The target is large ribosomal subunit protein eL33 from Methanopyrus kandleri.

Target sequence: MSEVKRGVIVNYRMGRHTQDPRQCIIEFEGVESRSEAAQLIGKEVIWKHPETGKVIRGKVVDTHGNNGAVRVRFERGLPGQALGTEVTLK

Starting nanobody, numbered sequentially along its chain: QWQLVESGGGLVQAGGSLRLSCTASGFTFPIAVMGWYRQTAGNEREWVAAINSDGGIIYADSVKGRFTISRDNAKNTVYLQMNSLKPEDTAVYYCAAYVSPRPRLGGQFKYWGQGTPVTVSS

Computed backbone of the complex, before any changes:
């Protein structure tokens, strides 16, 4: 609540082989179970391009797996260099 | 104490090949993504390729079809096979590792190696 929760984009290639190319798998700081991940559904996620500073916003739409990862849908597809980069949760 | 150690750089003629490797050790958290960047003098680091722990791969357009990234999770090692090298591929190549944030609060997620220089002569 009082601190910004950080995450890392760990997979985004689902967009190449799914009906929704804007979705990414993200792991957030301290979130280690499906039940914890479910509490994030509906929250806003901010990705800032590391070179240009441009912002792309997304929303947590579901849990992913049993170990705390989430699926986030962004307003547009992220560039390839987003893999491994940091996001923030509002 | 963590380390990222790159190797495999050197001098090669245009059209040739090199295989870079980077081994991660001493990390207390799982490494979710590994990748390669490169840097020429006077420029910012340019992203080259990345691979996640599930084998998901992405390349920069400038190297697609010529470079292949692979990963050995058991050894925490990432490889970059560079084929059909061009003089414009000349750079210092840096390994990057991005740790899983899930078991931790605070700290940095991105770690850099010291770099391995690659020179492609015409």
């Amino acid at each position: 609540m009082s601190e910004v929760k950080r995450g890392v984009i760990v997979n985004y290639r689902m967009g190449r082989h799914t009906q929704d190319p804007r979705q990414c798998i993200i792991e957030f700081e301290g979130v280690e179970s499906r039940s914890e991940a479910a509490q994030l559904i509906g929250k806003e996620v901010i990705w800032k391009h590391p070179e240009t500073g441009k912002v792309i916003r997304g929303k947590v739409v579901d849990t992913h797996g049993n170990n705390g990862a989430v699926r986030v849908r962004f307003e547009r597809g992220l560039p390839g260099q987003a893999l491994g980069t940091e996001v923030t949760l509002k | 104490q963590w380390q990222l150690v790159e190797s495999g750089g050197g001098l090669v003629q245009a059209g040739g090949s090199l295989r870079l490797s980077c081994t991660a050790s001493g990390f207390t958290f799982p490494i979710a993504v590994m990748g390669w960047y490169r840097q020429t003098a006077g420029n910012e680091r340019e992203w080259v390729a990345a691979i996640n722990s599930d084998g998901g791969i992405i390349y920069a357009d400038s190297v697609k079809g010529r470079f292949t990234i692979s990963r050995d999770n058991a050894k925490n090692t990432v490889y970059l096979q560079m084929n059909s090298l061009k003089p414009e591929d000349t750079a210092v190549y840096y390994c990057a590792a991005y740790v899983s944030p899930r078991p931790r609060l605070g700290g940095q997620f991105k770690y850099w190696g010291q770099g391995t220089p690659v020179t492609v002569s015409s």

Every structure and binding outcome here comes from a computed prediction, not a measurement.

## Trial 1: F109L

The binder's Phe109, in the CDR3 loop, rests against the target's Arg6, Val8, Glu29 and Glu86. Would F109L loosen its grip?

Result: No, the predicted grip stays about the same, and the parent sequence stands. Leu109 keeps only target Arg6, while binder Arg104 gains salt bridges to target Glu3 and Glu29, which may compensate.

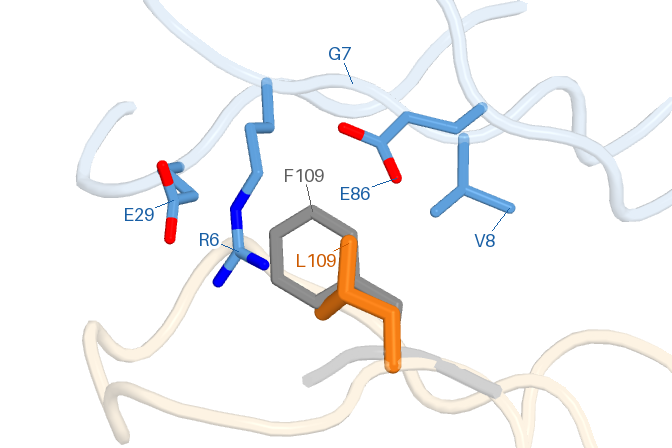
F109L beside target Arg6, Val8, Glu29 and Glu86, with the old side chain gray, the new one orange and target residues blue. Here and below, any dashes link polar atoms that lie close in one sampled model; the text counts only contacts that most of the models share.

## Trial 2: I58D, P103S, F109L

Ile58, in CDR2, lies against target Tyr12 and Gly80, and Pro103, in CDR3, grazes target Glu32. Does combining I58D and P103S with F109L improve binding?

Result: Yes, predicted binding improves, and all three swaps enter the parent sequence. Asp58 hydrogen-bonds to target Tyr12, and binder Arg102 gains a backbone hydrogen bond with target Val31. These bonds may help, but no single swap can take the credit.

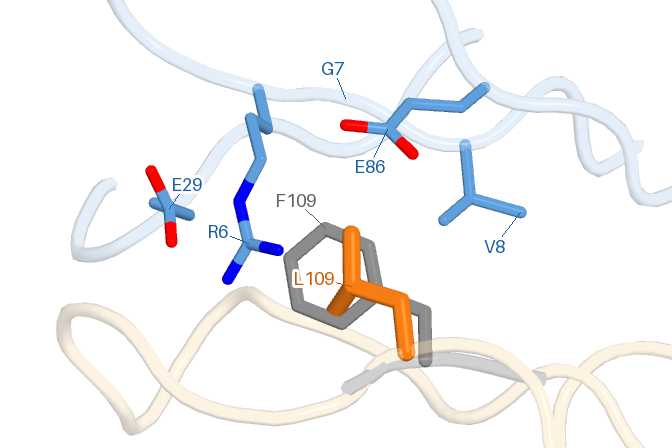
F109L with target Arg6, Val8, Glu29 and Glu86.

## Trial 3: D58G

D58G removes the side chain that bonds to target Tyr12. Does this tend to improve or spoil binding?

Result: It probably spoils predicted binding, so Asp58 stays. Gly58 only brushes target Gln19 and Gly80, and binder Ala50 loses contact with target Leu83. New hydrogen bonds nearby seem not to make up for the missing side chain.

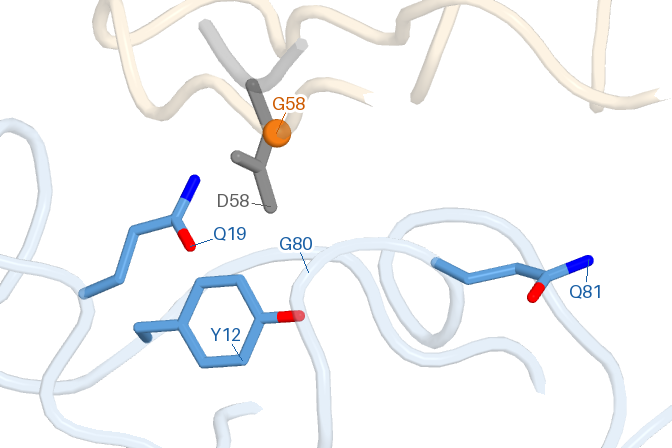
D58G with target Tyr12, Gln19 and Gly80.

## Trial 4: G56M, G106S

Gly56, in CDR2, hardly reaches target Leu83, while the backbone of Gly106, in CDR3, hydrogen-bonds to target Glu29. Would G56M with G106S lose grip?

Result: No, the modelled grip tightens, and both swaps are kept. Met56 lightly touches target Asn11, Tyr12, Met14 and Leu83, and Ser106 gives up the bond to Glu29. These contacts do not explain the gain.

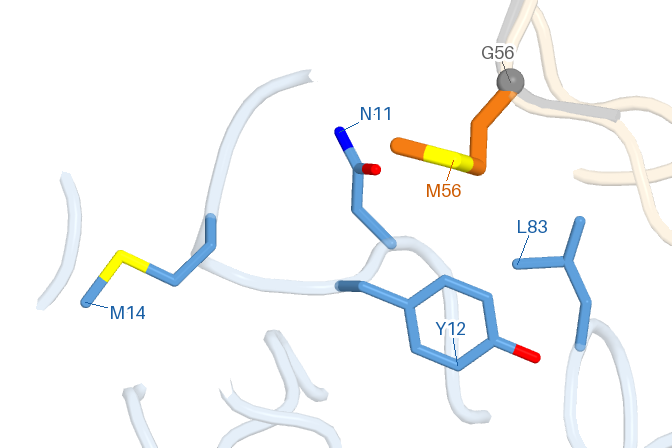
G56M with target Asn11, Tyr12, Met14 and Leu83.

## Trial 5: S103Q

Binder Ser103 just grazes target Glu32. Compared with the parent sequence, does S103Q bind better?

Result: No, predicted binding is on a par, and Ser103 stays. The longer Gln103 still scarcely meets Glu32. Binder Arg102 loses its backbone bond with target Val31, while CDR2 gains contacts with target Asn11 and Tyr12.

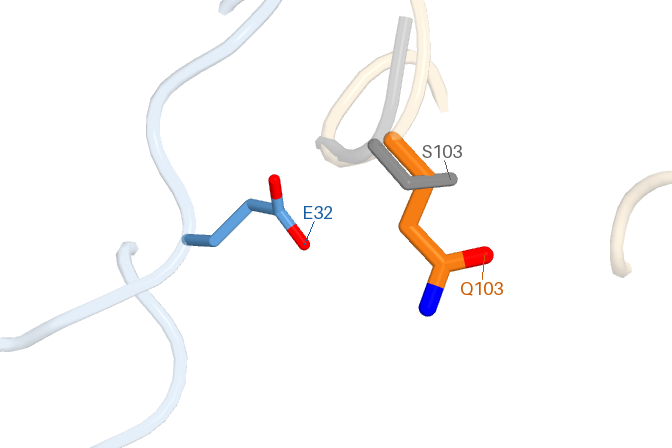
S103Q beside target Glu32.

## Trial 6: S100Y

Ser100, in CDR3, hydrogen-bonds to target Glu27. S100Y moves its hydroxyl onto an aromatic ring. Does that improve or spoil binding?

Result: It spoils predicted binding badly and is dropped. Tyr100 lies against target Val10 and Glu27 without the hydrogen bond. Binder Arg102 loses its salt bridge to Glu27, and Pro101 its backbone bond with target Gly30. The ring probably pushes the loop out of position.

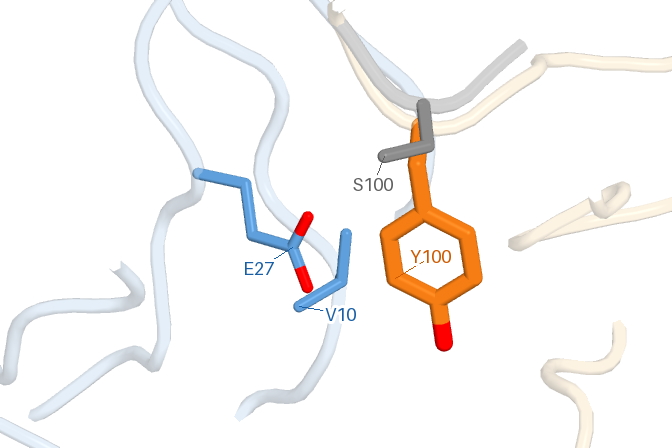
S100Y with target Val10 and Glu27.

## Trial 7: S103N

Return to binder Ser103 and its faint contact with target Glu32. Would S103N loosen the grip?

Result: Yes, the predicted grip loosens, and serine stays. Asn103 gains a hydrogen bond to Glu32, while binder Arg102 loses its backbone bond with target Val31. S103Q loses that bond too without a penalty, so the contacts leave the difference unexplained.

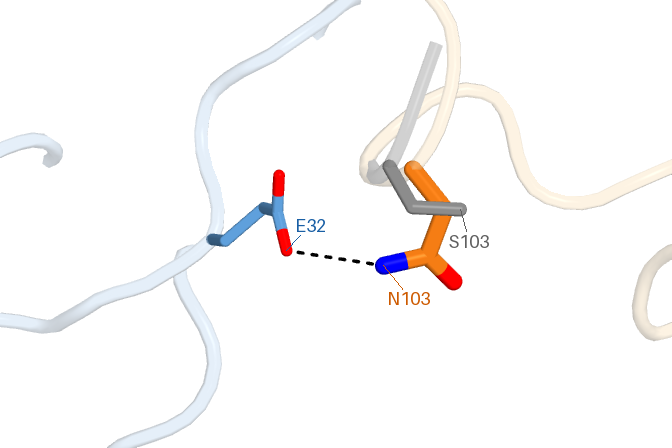
S103N beside target Glu32.

## Trial 8: N52Y, P101E, S103R

Asn52, in CDR2, hydrogen-bonds to the target's Asn11 and Val10 backbone. In CDR3, Pro101 nestles against target Val8, Glu27, Phe28 and Glu29, and Ser103 skims Glu32. Do N52Y, P101E and S103R together improve binding?

Result: No, predicted binding declines sharply, and none is kept. The binder cannot be placed reliably, so its new contacts are unknown. Glu101 might be repelled by the target's glutamates, and Tyr52 might be too bulky, but the effects cannot be separated.

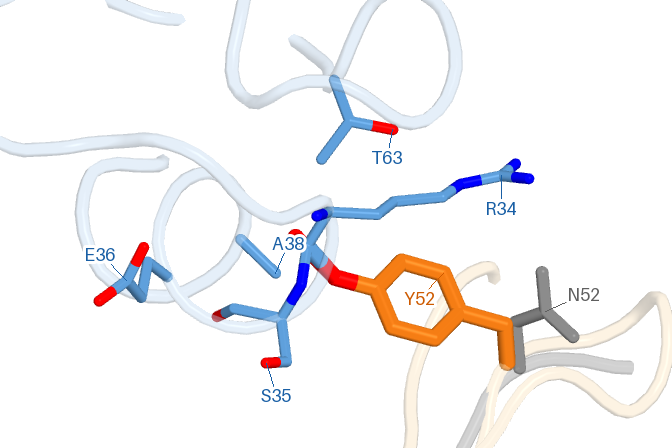
N52Y with target Arg34, Ser35, Glu36, Ala38 and Thr63, the old binder laid onto the new pose.

## Trial 9: S106K

Binder Ser106 lightly touches target Arg6 and Glu29. Does adding a positive charge with S106K help or harm binding?

Result: It harms predicted binding, so Ser106 stays. Lys106 makes the same faint contacts and no salt bridge to Glu29. Repulsion from Arg6 is possible, though the contacts show no clear cause.

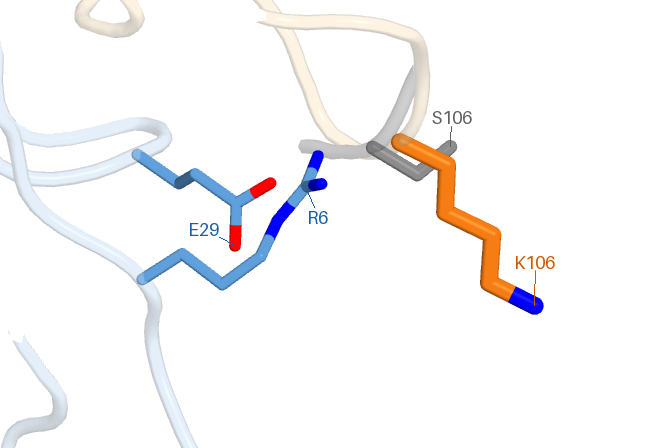
S106K with target Arg6 and Glu29.

## Trial 10: D58N

Binder Asp58 now bonds to target Tyr12 and rests on Gly80. Would D58N, similar in shape but uncharged, lose grip?

Result: No, the computed grip tightens slightly, and Asn58 joins the parent sequence. It trades the Tyr12 bond for one to the Gly80 backbone. An amide can donate a hydrogen bond to a backbone carbonyl, which a carboxylate cannot, and that may be its advantage.

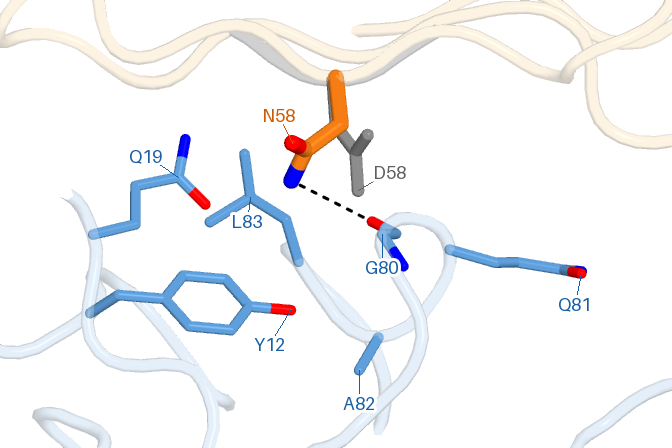
D58N with target Tyr12, Gly80 and Leu83.

## Trial 11: S100W

S100W replaces the small serine bonded to target Glu27 with the largest side chain. Does binding improve?

Result: No, predicted binding falls steeply, and Ser100 stays. Trp100 spreads over target Gly7, Val8, Glu27, Phe28 and Glu29, but the hydrogen bond goes and binder Pro101 loses target Val8. As with tyrosine, added surface seems a poor exchange for a close polar fit.

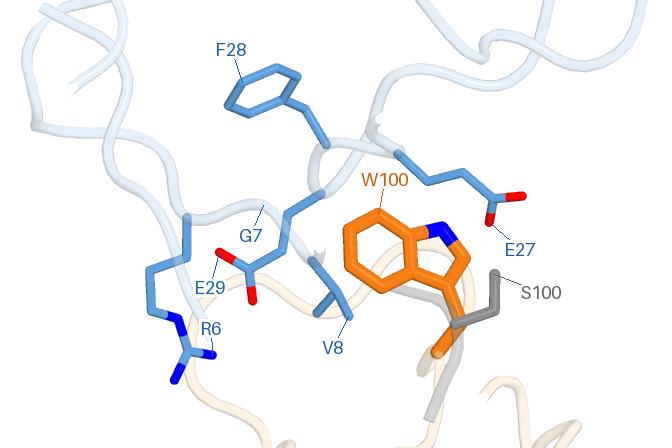
S100W with target Gly7, Val8, Glu27, Phe28 and Glu29.

## Trial 12: P101S

Binder Pro101 sits against target Val8 and Glu27 through Glu29, its backbone bonded to Gly30. Does P101S tend to improve or spoil binding?

Result: It greatly spoils predicted binding and is set aside. Ser101 keeps the Gly30 bond and adds hydrogen bonds to the target backbone from Glu27 to Glu29. Yet it loses Val8, and binder Arg104 loses its own bond with Gly30. Proline's nonpolar ring and rigidity likely matter more than extra hydrogen bonds.

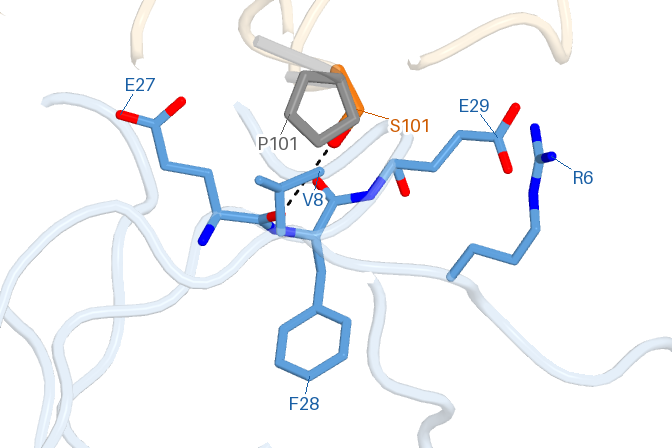
P101S with target Val8, Glu27, Phe28 and Glu29.

## Trial 13: M56N

In the current parent sequence, Met56 leans on target Tyr12 and Leu83. Would M56N weaken the grip?

Result: No, the expected grip is about the same, and Met56 stays. Asn56 hydrogen-bonds to target Asn11 instead, apparently an even trade for the nonpolar contacts.

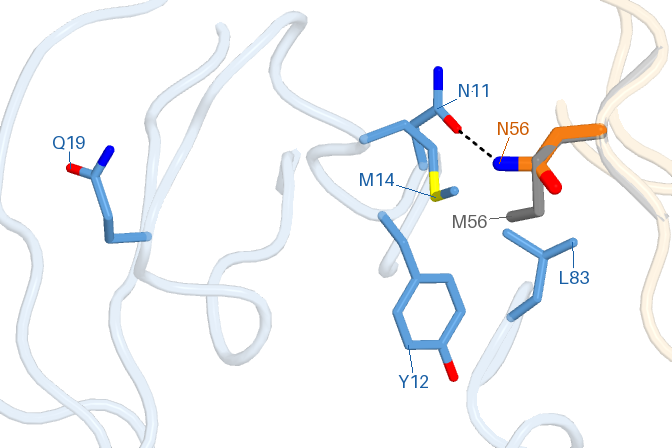
M56N with target Asn11, Tyr12 and Leu83.

## Trial 14: P101H

P101H puts a different ring where proline meets target Val8 and Glu27 through Gly30. Does this version bind better than the parent sequence?

Result: No, predicted binding is far worse, and Pro101 stays. His101 lies against target Glu29 alone, binder Arg102 loses its backbone bond with target Gly30, and binder Arg104 approaches the like charge of target Lys5. Again, proline appears to hold the loop in shape.

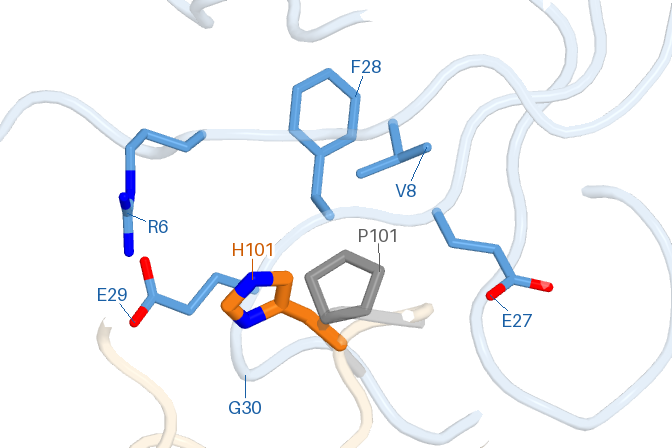
P101H with target Val8, Glu27, Glu29 and Gly30.

## Trial 15: M56A

M56A trims the methionine touching target Tyr12 and Leu83 to a methyl group. Does it improve or spoil binding?

Result: It slightly improves predicted binding and is carried forward. Ala56 touches target Arg13, and binder Asn58 gains hydrogen bonds to the backbone of target Tyr12 and Met14, although binder Asn52 loses its bond to target Asn11. The smaller residue may let CDR2 settle closer.

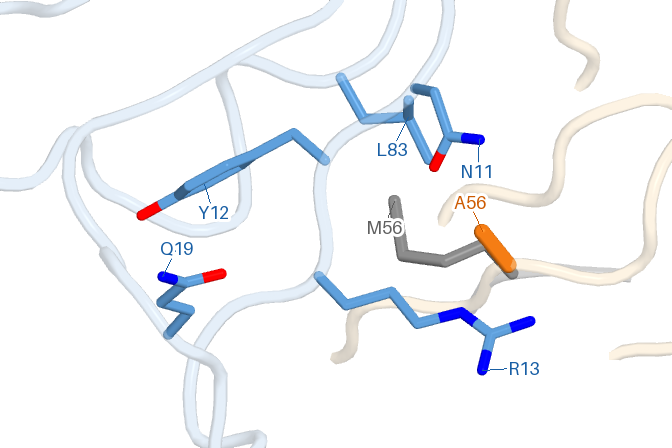
M56A with target Asn11, Tyr12, Arg13 and Leu83.

## Trial 16: S103P, S106G, L109F

Binder Ser103 and Ser106 only skim the target, while Leu109 contacts target Arg6 and Glu86. Would restoring the starting CDR3 with S103P, S106G and L109F lose grip?

Result: Yes, the predicted grip loosens greatly, and the parent sequence stands. Gly106 regains its bond to target Glu29 and Phe109 reaches target Val8, but binder Asn58 no longer rests against target Arg13 and Met14. This suggests that CDR3 affects how CDR2 sits, though no one swap can be blamed.

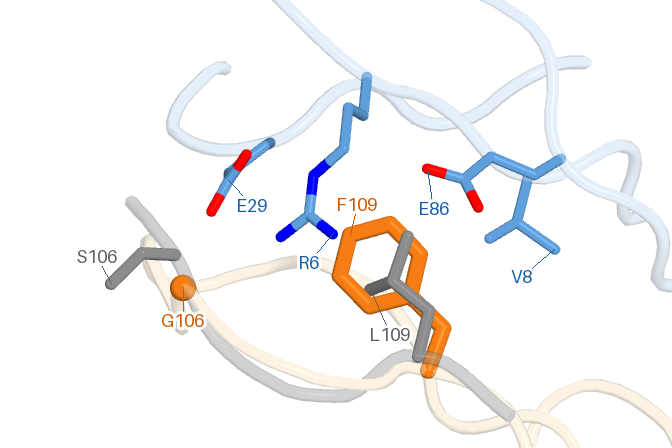
L109F and S106G with target Arg6, Val8, Glu29 and Glu86.

## Trial 17: N58V, S103Y, G107W

Binder Asn58 bonds to the target backbone at Tyr12, Met14 and Gly80. In CDR3, Ser103 grazes target Glu32, and the Gly107 backbone bonds to target Arg6. Do N58V, S103Y and G107W improve binding?

Result: No, predicted binding declines sharply, and all three are dropped. Tyr103 lies against Glu32, and Trp107 keeps the Arg6 bond. Val58 touches target Tyr12, Gly80 and Leu83 but cannot make asparagine's hydrogen bonds, a plausible cause that this trial does not isolate.

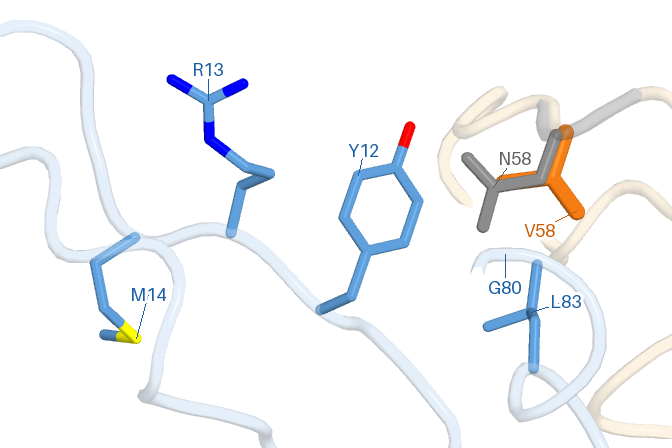
N58V with target Tyr12, Met14, Gly80 and Leu83.

## What the predictions favor

The best design comes from trial 15. It carries G56A, I58N, P103S, G106S and F109L, and is predicted to bind far better than the starting nanobody, with a confidently modelled interface.

Final sequence: QWQLVESGGGLVQAGGSLRLSCTASGFTFPIAVMGWYRQTAGNEREWVAAINSDGAINYADSVKGRFTISRDNAKNTVYLQMNSLKPEDTAVYYCAAYVSPRSRLSGQLKYWGQGTPVTVSS

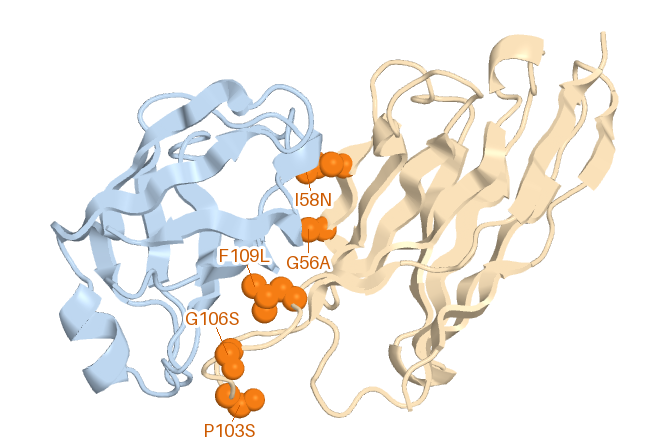
The final complex, with the target pale blue, the binder pale orange and side chains that differ from the start as orange spheres.

The predictions favor a CDR3 fitted closely to the target stretch from Glu27 to Val31. That means a small hydrogen-bond donor at binder position 100, proline at 101, and a positive Arg102 paired with target Glu27. Serine suits binder positions 103 and 106, and leucine suffices at 109.

In CDR2, they favor a neutral amide at 58 that can bond to the target backbone and, by a small margin, alanine at 56. Binder Val33, Trp47, Ala50 and Tyr98 supply nonpolar and aromatic contacts around target Gly80 to Thr85, though no trial varies them.

They argue against aromatic bulk at binder position 100, replacing Pro101, asparagine at 103, lysine at 106 and, less firmly, removing the polar side chain at 58. Above all, they disfavor new contacts that come at the cost of the CDR3 loop's existing fit.